# Editing a minibinder against an SMI1/KNR4 family protein

Our target is an SMI1/KNR4 family protein from Bacillota.

Its sequence: MDVAYIIDLLRKDDVTLTPGLSTQEITEVEDRYDIHFPPDLRELLMNVLPIGKSFIPWRDTSPQRMGVIWERLNWPLEGMIFDVEQNIFWPSEWGERPTDLQEAIDTCKREFLHVPKLIPIYGHRYIPEQPCEEGNPVFSVYQTDIIVYGESLQEYFKQEFGEKTYEQIDFEAVKTVRFWSDLCS

The starting binder: MSRELNLLRIPVADENGKIQGVVTVDKGKYSSNISEIIHQHLKDGDGYLTLEEVIEILKKHPKKIF

A model of the two together, with the target as the first chain:
């Protein structure tokens, strides 16, 4: 991953950039939100912290900004529950769907604890926490309509902030991620 | 399952962000990239479209017939 190239894309798009997170700040964020940044996202965030409406305010510990971060972290689960309720969503790996709606929601919440966590990058774009390695795909998440939005973190930035189009995604280069890749359309 | 039915359920909000209802989209009636187009309009953390916005998106992206 070429961090300088990503920073150049962000500058050309007039994104406000702040200094990257220190090692101590990374540890504090990971402890606060019970997450673990993949190596490539960790490297990017240690070199630069972009700020703005759709960016994640990782450094900010105000109650308002912590609330925003928690809402973004919870978006995939809340969207999944919406589809359990409103779109008859039920993966076969969860077994037979209970007839009681609250029991179905509770099963969804329990099963969700065992899937790779999704770490927000920008808007509703997420990178999976697992496997904890470079080159995980970036997903765009809306309820259970999950789409690949980048083969890797760098390819994602080329697409979101550069000239790469969705049609230029090399889907054969996309790493398979447990659970989430099965939901991709 | 929703992905097997090719349906997307879109909550719609008024101009103040209050949820007004749900629109069901049969993705098979629209362009093959309709999900990507919808996801582009949902960049914000609170992620809701108005009914008018959903209708405008759908009108612009019918399924092409050759």
């Amino acid at each position: 991953m070429d961090v300088a190239y990503i920073i150049d894309l962000l500058r050309k798009d007039d994104v406000t950039l702040t200094p990257g997170l220190s090692t101590q700040e990374i540890t504090e964020v990971e402890d606060r939100y019970d997450i673990h940044f993949p190596p490539d996202l960790r490297e990017l965030l240690m070199n630069v912290l972009p700020i703005g409406k759709s960016f994640i305010p990782w450094r900010d510990t105000s109650p308002q900004r912590m609330g925003v971060i928690w809402e973004r972290l919870n978006w995939p689960l809340e969207g999944m529950i919406f589809d359990v309720e409103q779109n008859i969503f039920w993966p076969s790996e969860w077994g037979e769907r209970p007839t009681d709606l609250q029991e179905a929601i509770d099963t969804c919440k329990r099963e969700f604890l065992h899937v790779p966590k999704l770490i927000p990058i920008y808007g509703h774009r997420y990178i999976p926490e697992q496997p904890c390695e470079e080159g995980n795909p970036v997903f765009s998440v809306y309820q259970t309509d999950i789409i690949v939005y980048g083969e890797s973190l760098q390819e994602y930035f080329k697409q979101e902030f550069g000239e790469k189009t969705y049609e230029q995604i090399d889907f054969e280069a996309v790493k398979t991620v447990r659970f989430w890749s099965d939901l991709c359309s | 399952m929703s992905r097997e039915l090719n349906l997307l359920r879109i909550p719609v909000a008024d101009e103040n962000g209050k949820i007004q209802g749900v629109v069901t989209v049969d993705k098979g009636k629209y362009s093959s990239n309709i999900s990507e187009i919808i996801h582009q309009h949902l960049k914000d953390g609170d992620g809701y479209l108005t009914l008018e916005e959903v209708i405008e998106i759908l009108k612009k992206h019918p399924k092409k017939i050759f």

Nothing here is measured in a lab: every structure is predicted, and every effect is judged from the computed interface.

## The binder's first strand and its loops

Let's begin on the first strand. With L7→D, the binder is predicted to bind the target about as tightly as before. L7 makes a backbone hydrogen bond to target N87, while the aspartate finds no steady partner. Binder R9 picks up a backbone bond to that same asparagine, which may compensate. Other contacts also go, including the salt bridge from binder K27 to target D145, so the tie is only partly explained. The starting design remains our parent sequence, the one we edit and compare against.

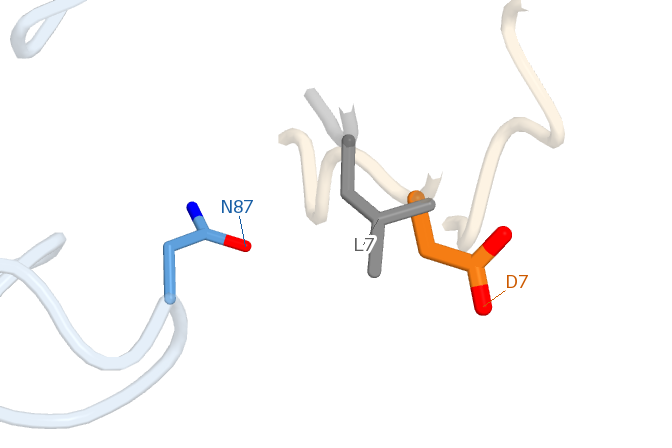
Binder edit L7→D beside target N87, with the old side chain in gray, the new one in orange and the target in blue. Only one of the repeated predictions is pictured each time, with dashes for its possible hydrogen bonds; only those that persist from model to model count as bonds in the text.

With K27→N and G47→I, both in loops, the next mutant is expected to rank below the parent sequence. Asparagine lacks the charge that pairs K27 with target D145, and isoleucine adds bulk where glycine just grazes target W75, H124 and Y142. Either could hurt, but the mutant cannot be placed reliably on the target, and we keep neither edit.

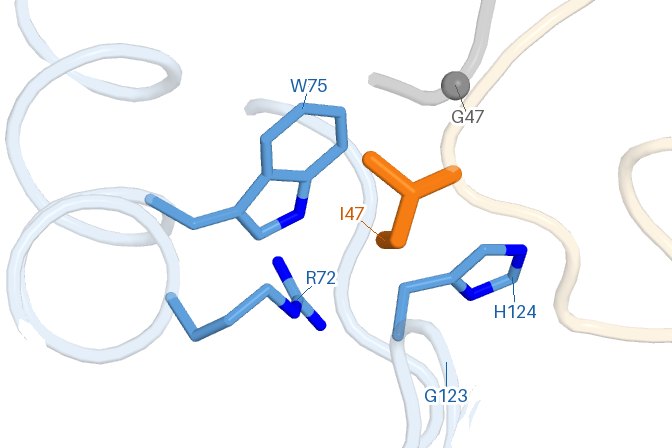
Binder edit G47→I with target R72, W75, G123 and H124.

Now to the very start of the chain. Following M1→K, computed affinity stays about level with the parent sequence. The methionine only brushes target W90, P91 and S92, and the lysine holds no lasting contact, so there seems to be little at stake. A hydrogen bond from binder R9 to target Q86 also drops out, at no evident cost. We stay with M1.

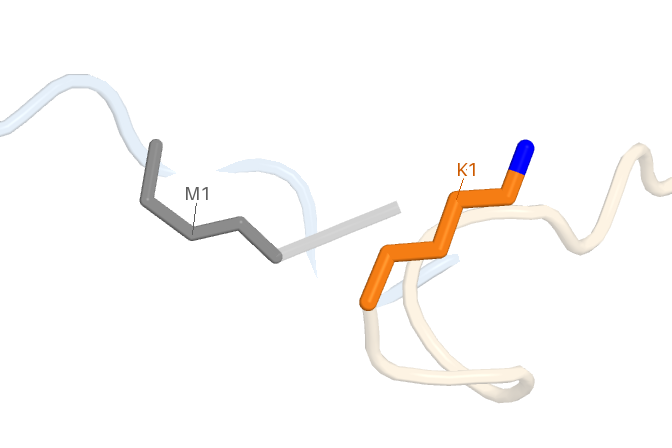
Binder edit M1→K, with the old binder overlaid on the new pose and no target residue near enough to draw.

Under the loop edits R3→I and N33→H, the modelled interface becomes neither appreciably stronger nor weaker. R3 skims target L183, N33 skims target E167, and neither replacement settles against anything. Losing such marginal contacts presumably costs little, and the parent sequence stands.

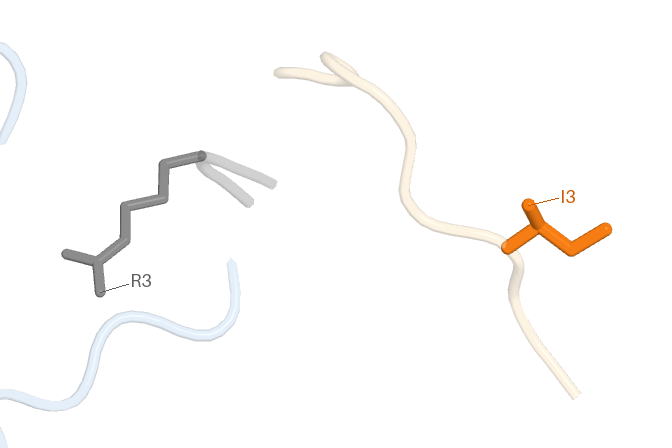
Binder edit R3→I, with the old binder overlaid on the new pose and no target residue within drawing range.

What about R3→W, paired with P11→S on the first strand? Modelling suggests that the binder retains its affinity. The tryptophan goes beyond arginine's glancing touch to lie against target F89 and L183. The serine keeps proline's contact with target F82 and adds backbone hydrogen bonds to target Y142 and Q143. You might expect a gain from all that, and the contacts don't tell us why there is none. Neither edit is carried forward.

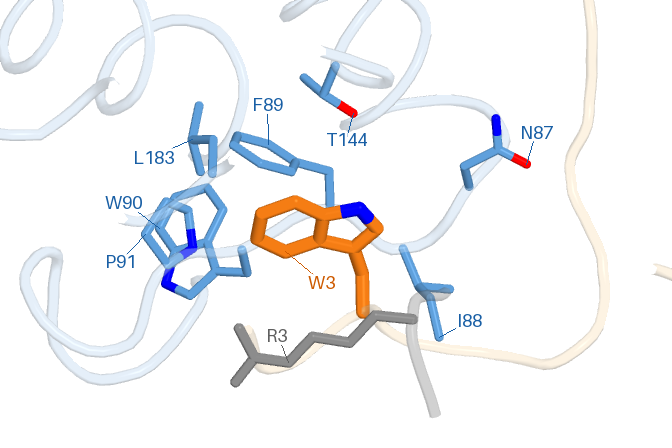
Binder edit R3→W among target residues including F89, W90 and L183, with the old binder overlaid on the new pose.

Due to P11→F and the loop edit D44→E, the predicted interaction is undermined. Phenylalanine, like proline, rests on target F82, and it adds a backbone hydrogen bond to target Y142. Either acid at binder position 44 makes only faint contact with target K53 and S54. Binder R9 loses a hydrogen bond to target Q86, but we saw that happen harmlessly with M1→K. Perhaps the ring is too bulky, though this mutant cannot separate the two edits. We drop both.

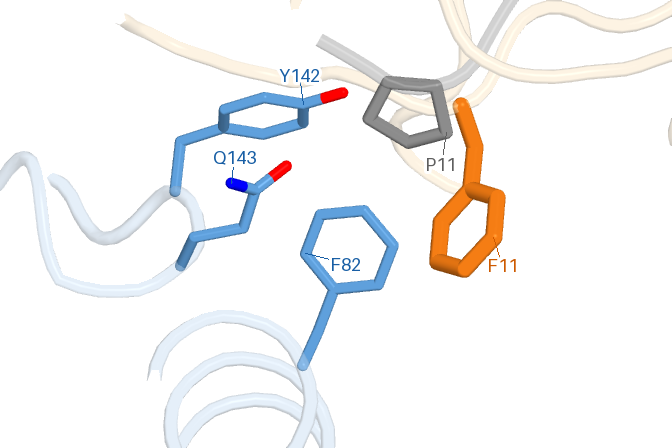
Binder edit P11→F with target F82, Y142 and Q143.

Staying on the strand, with R9→L the binder appears, in the prediction, to bind more tightly. Arginine hydrogen-bonds to the side chain and backbone of target Q86 and leans on target N87. Leucine gives up those bonds, nestles against target F82, Q86 and N87, and makes a backbone hydrogen bond to target Q143. A compact hydrophobic side chain probably suits that aromatic ring better than a long, charged one does. This mutant becomes the parent sequence.

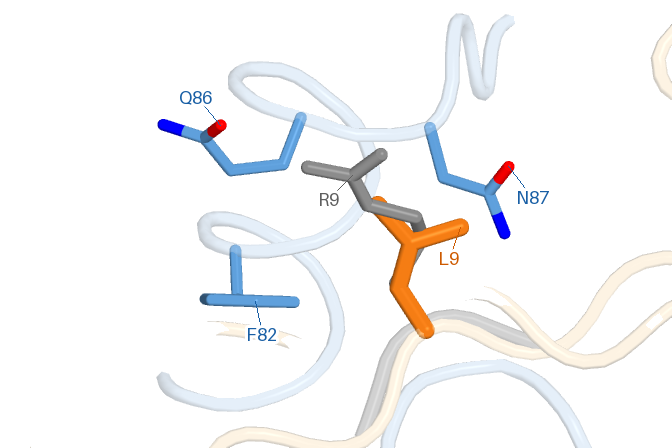
Binder edit R9→L with target F82, Q86 and N87.

## Around target Y142 and D145

With S35→A, in the binder's first helix, the mutant is predicted to rank far below the parent sequence. Serine hydrogen-bonds to target D145. Alanine has no hydroxyl to offer, and the prediction no longer settles on a trustworthy complex. That suggests this small polar contact helps to position the helix, and we keep S35.

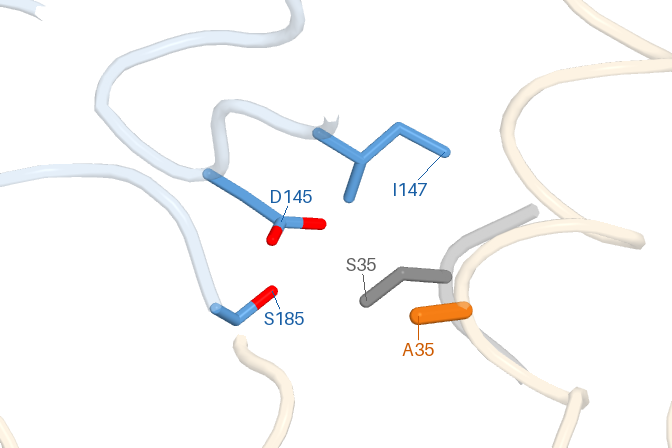
Binder edit S35→A with target D145, I147 and S185.

Following K18→E in a loop and L42→V in the first helix, computed affinity increases over the parent sequence. Binder position 18 has no stable contact with either charge. Valine does what leucine did, sitting against target Y142 with a backbone hydrogen bond to target H124. So the contacts don't explain the gain, and we can't credit one edit over the other. Both enter the parent sequence.

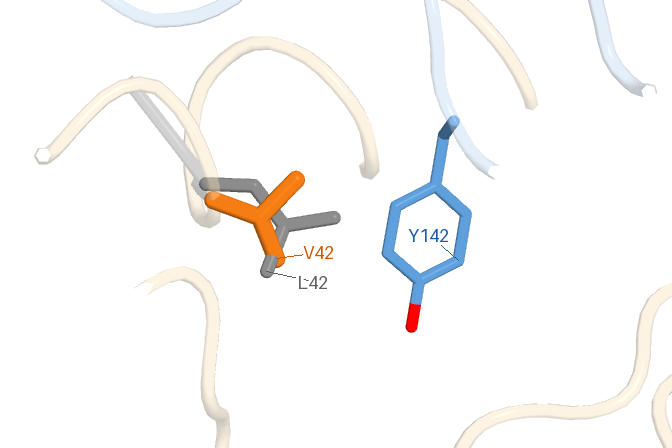
Binder edit L42→V beside target Y142.

Now we see K27→N by itself. Under this edit, the modelled interface becomes much weaker. The lysine forms a salt bridge with target D145, whereas the asparagine mutant yields no dependable arrangement of the two proteins. A shorter, neutral side chain presumably cannot stand in for that charge. This edit could account for the earlier loss alongside G47→I, although the parent sequence has since changed. K27 stays.

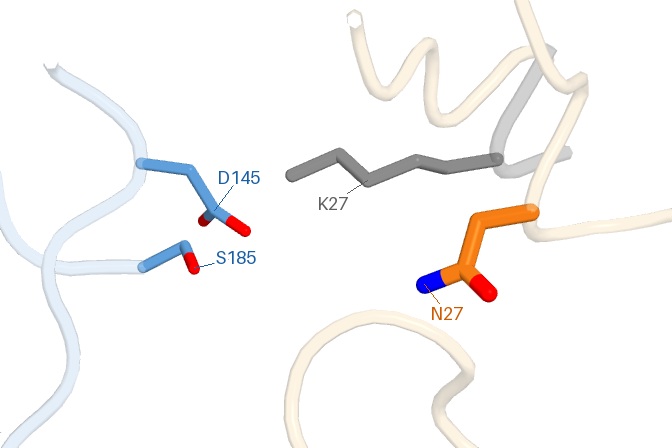
Binder edit K27→N with target D145 and S185.

Back on the first strand, with L8→I, the binder is predicted to bind far more tightly. Both isomers lie against target Y142 and D145, so look at what changes elsewhere. Binder I38 now meets target Y142, and backbone hydrogen bonds form from binder G47 to that tyrosine and from binder K43 to target H124. The losses include binder P11's packing against target F82 and binder K43's salt bridge to target E160. Isoleucine branches close to the backbone and favors strands, so it may seat the whole binder better. We carry I8 forward.

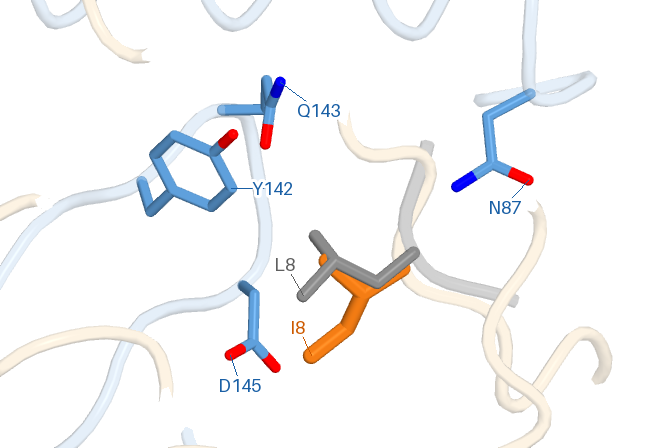
Binder edit L8→I with target N87, Y142, Q143 and D145.

## Where the strand passes target F82

Upon P11→L, modelling suggests that the binder loses a great deal of affinity. In this parent sequence, the proline sits just within reach of target F82, Y142 and Q143. With leucine, the binder's placement is too uncertain for us to read contacts. Proline may matter for its compactness or for the backbone shape it sets, and we keep it.

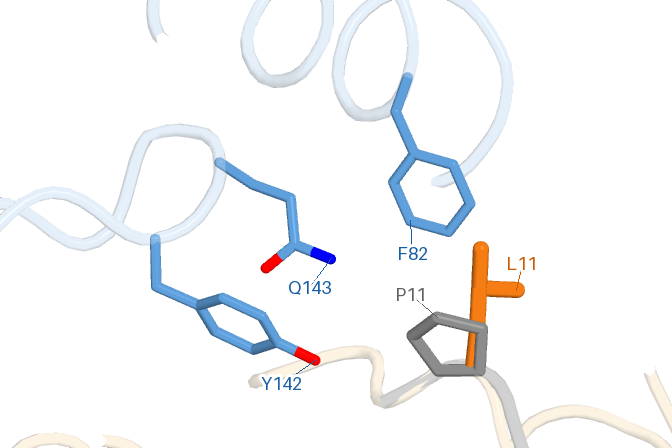
Binder edit P11→L with target F82, Y142 and Q143, the mutant overlaid on the earlier design's pose.

Due to P11→D together with V42→A, the predicted interaction is severely undermined. The binder shifts, and the aspartate lands against target W75 and H124, hydrogen-bonding to the histidine. Alanine keeps neither valine's packing against target Y142 nor its backbone bond to target H124, and binder I8 comes away from target Y142 and D145. New contacts between the binder's first residues and target F89 and W90 evidently don't compensate.

Either edit could be responsible, and neither is kept. Still, notice that among the mutants at binder position 11, only the one with serine holds level, which hints at a preference for something small and uncharged.

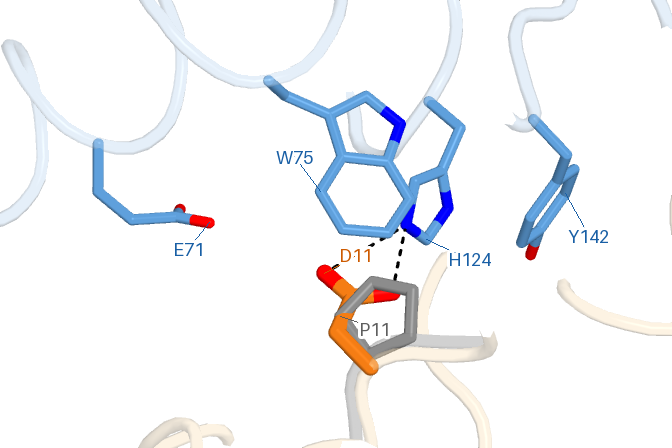
Binder edit P11→D with target E71, W75, H124 and Y142, the old binder overlaid on the new pose.

## Where the helix meets target I147

With S35→N, the binder is expected to hold the target far less tightly. Like serine, asparagine hydrogen-bonds to target D145; it also presses against that residue and bonds to target S185. But the strand's contacts rearrange: binder I8 leaves target Y142 and D145, and the backbone bond to target N87 passes from binder L7 to L9. Put this beside the alanine mutant, and the site seems to need both a hydrogen bond donor and a small side chain. Serine stays.

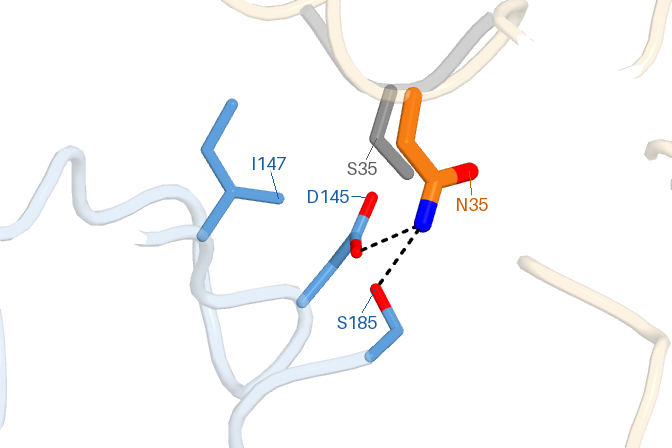
Binder edit S35→N with target D145, I147 and S185.

One residue along, with E36→I, the binder's predicted rank falls far below the parent sequence. Both side chains rest against target I147 and Y166, but only glutamate hydrogen-bonds to target Y149. Binder N33 also loses its contacts with target Y166 and E167, and binder K43 leaves target Y122. Glutamate plausibly does two jobs, packing with its stem and bonding with its tip, and isoleucine may also sit less comfortably in a helix. We keep E36.

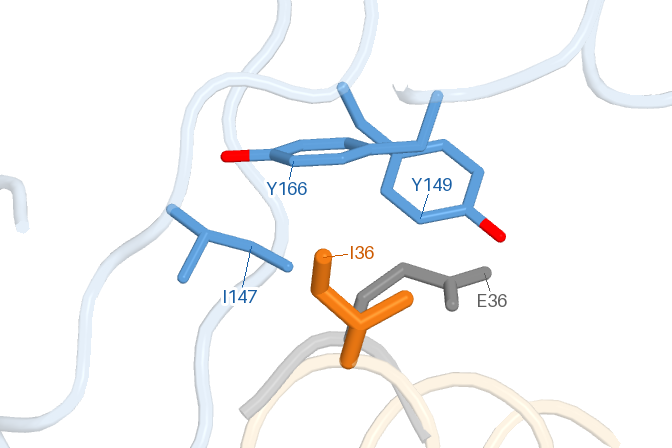
Binder edit E36→I with target I147, Y149 and Y166.

## The whole interface

The best design carries L8→I, R9→L, K18→E and L42→V. It is predicted to bind far better than the starting design, and its interface is modelled with confidence.

Its sequence: MSRELNLILIPVADENGEIQGVVTVDKGKYSSNISEIIHQHVKDGDGYLTLEEVIEILKKHPKKIF

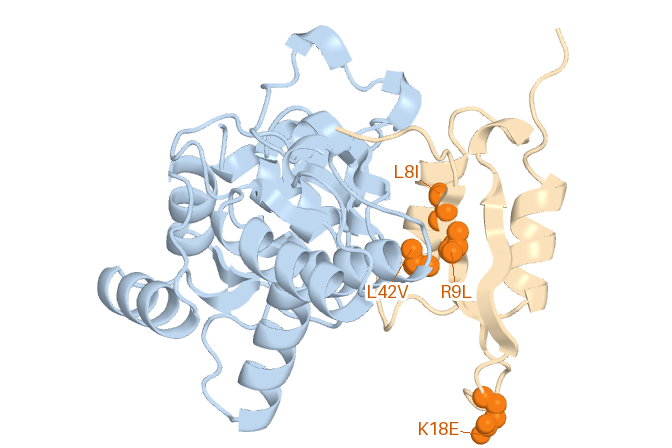
The final complex, with the target in pale blue, the binder in pale orange and the side chains that differ from the start as orange spheres.

So what does this target want? On the binder's strand, the predictions favor hydrophobic side chains of a particular shape: isoleucine at 8 against target Y142 and D145, and leucine at 9 against target F82, Q86 and N87. At binder position 11, they favor staying small and uncharged.

Around target D145, they favor a positive charge at binder position 27 and a small hydroxyl at 35. Binder H39 also bonds to that aspartate and lies against target Y142 and I147, although no mutant tests it. Elsewhere on the helix, they favor glutamate at 36, reaching target Y149, and accommodate valine at 42, against target Y142.

Edits at binder positions 1 and 3 bring no predicted gain. And the predictions argue against putting bulk at 11, removing the charge at 27, shrinking or enlarging the serine at 35, or trading the polar tip at 36 for hydrophobic contact alone.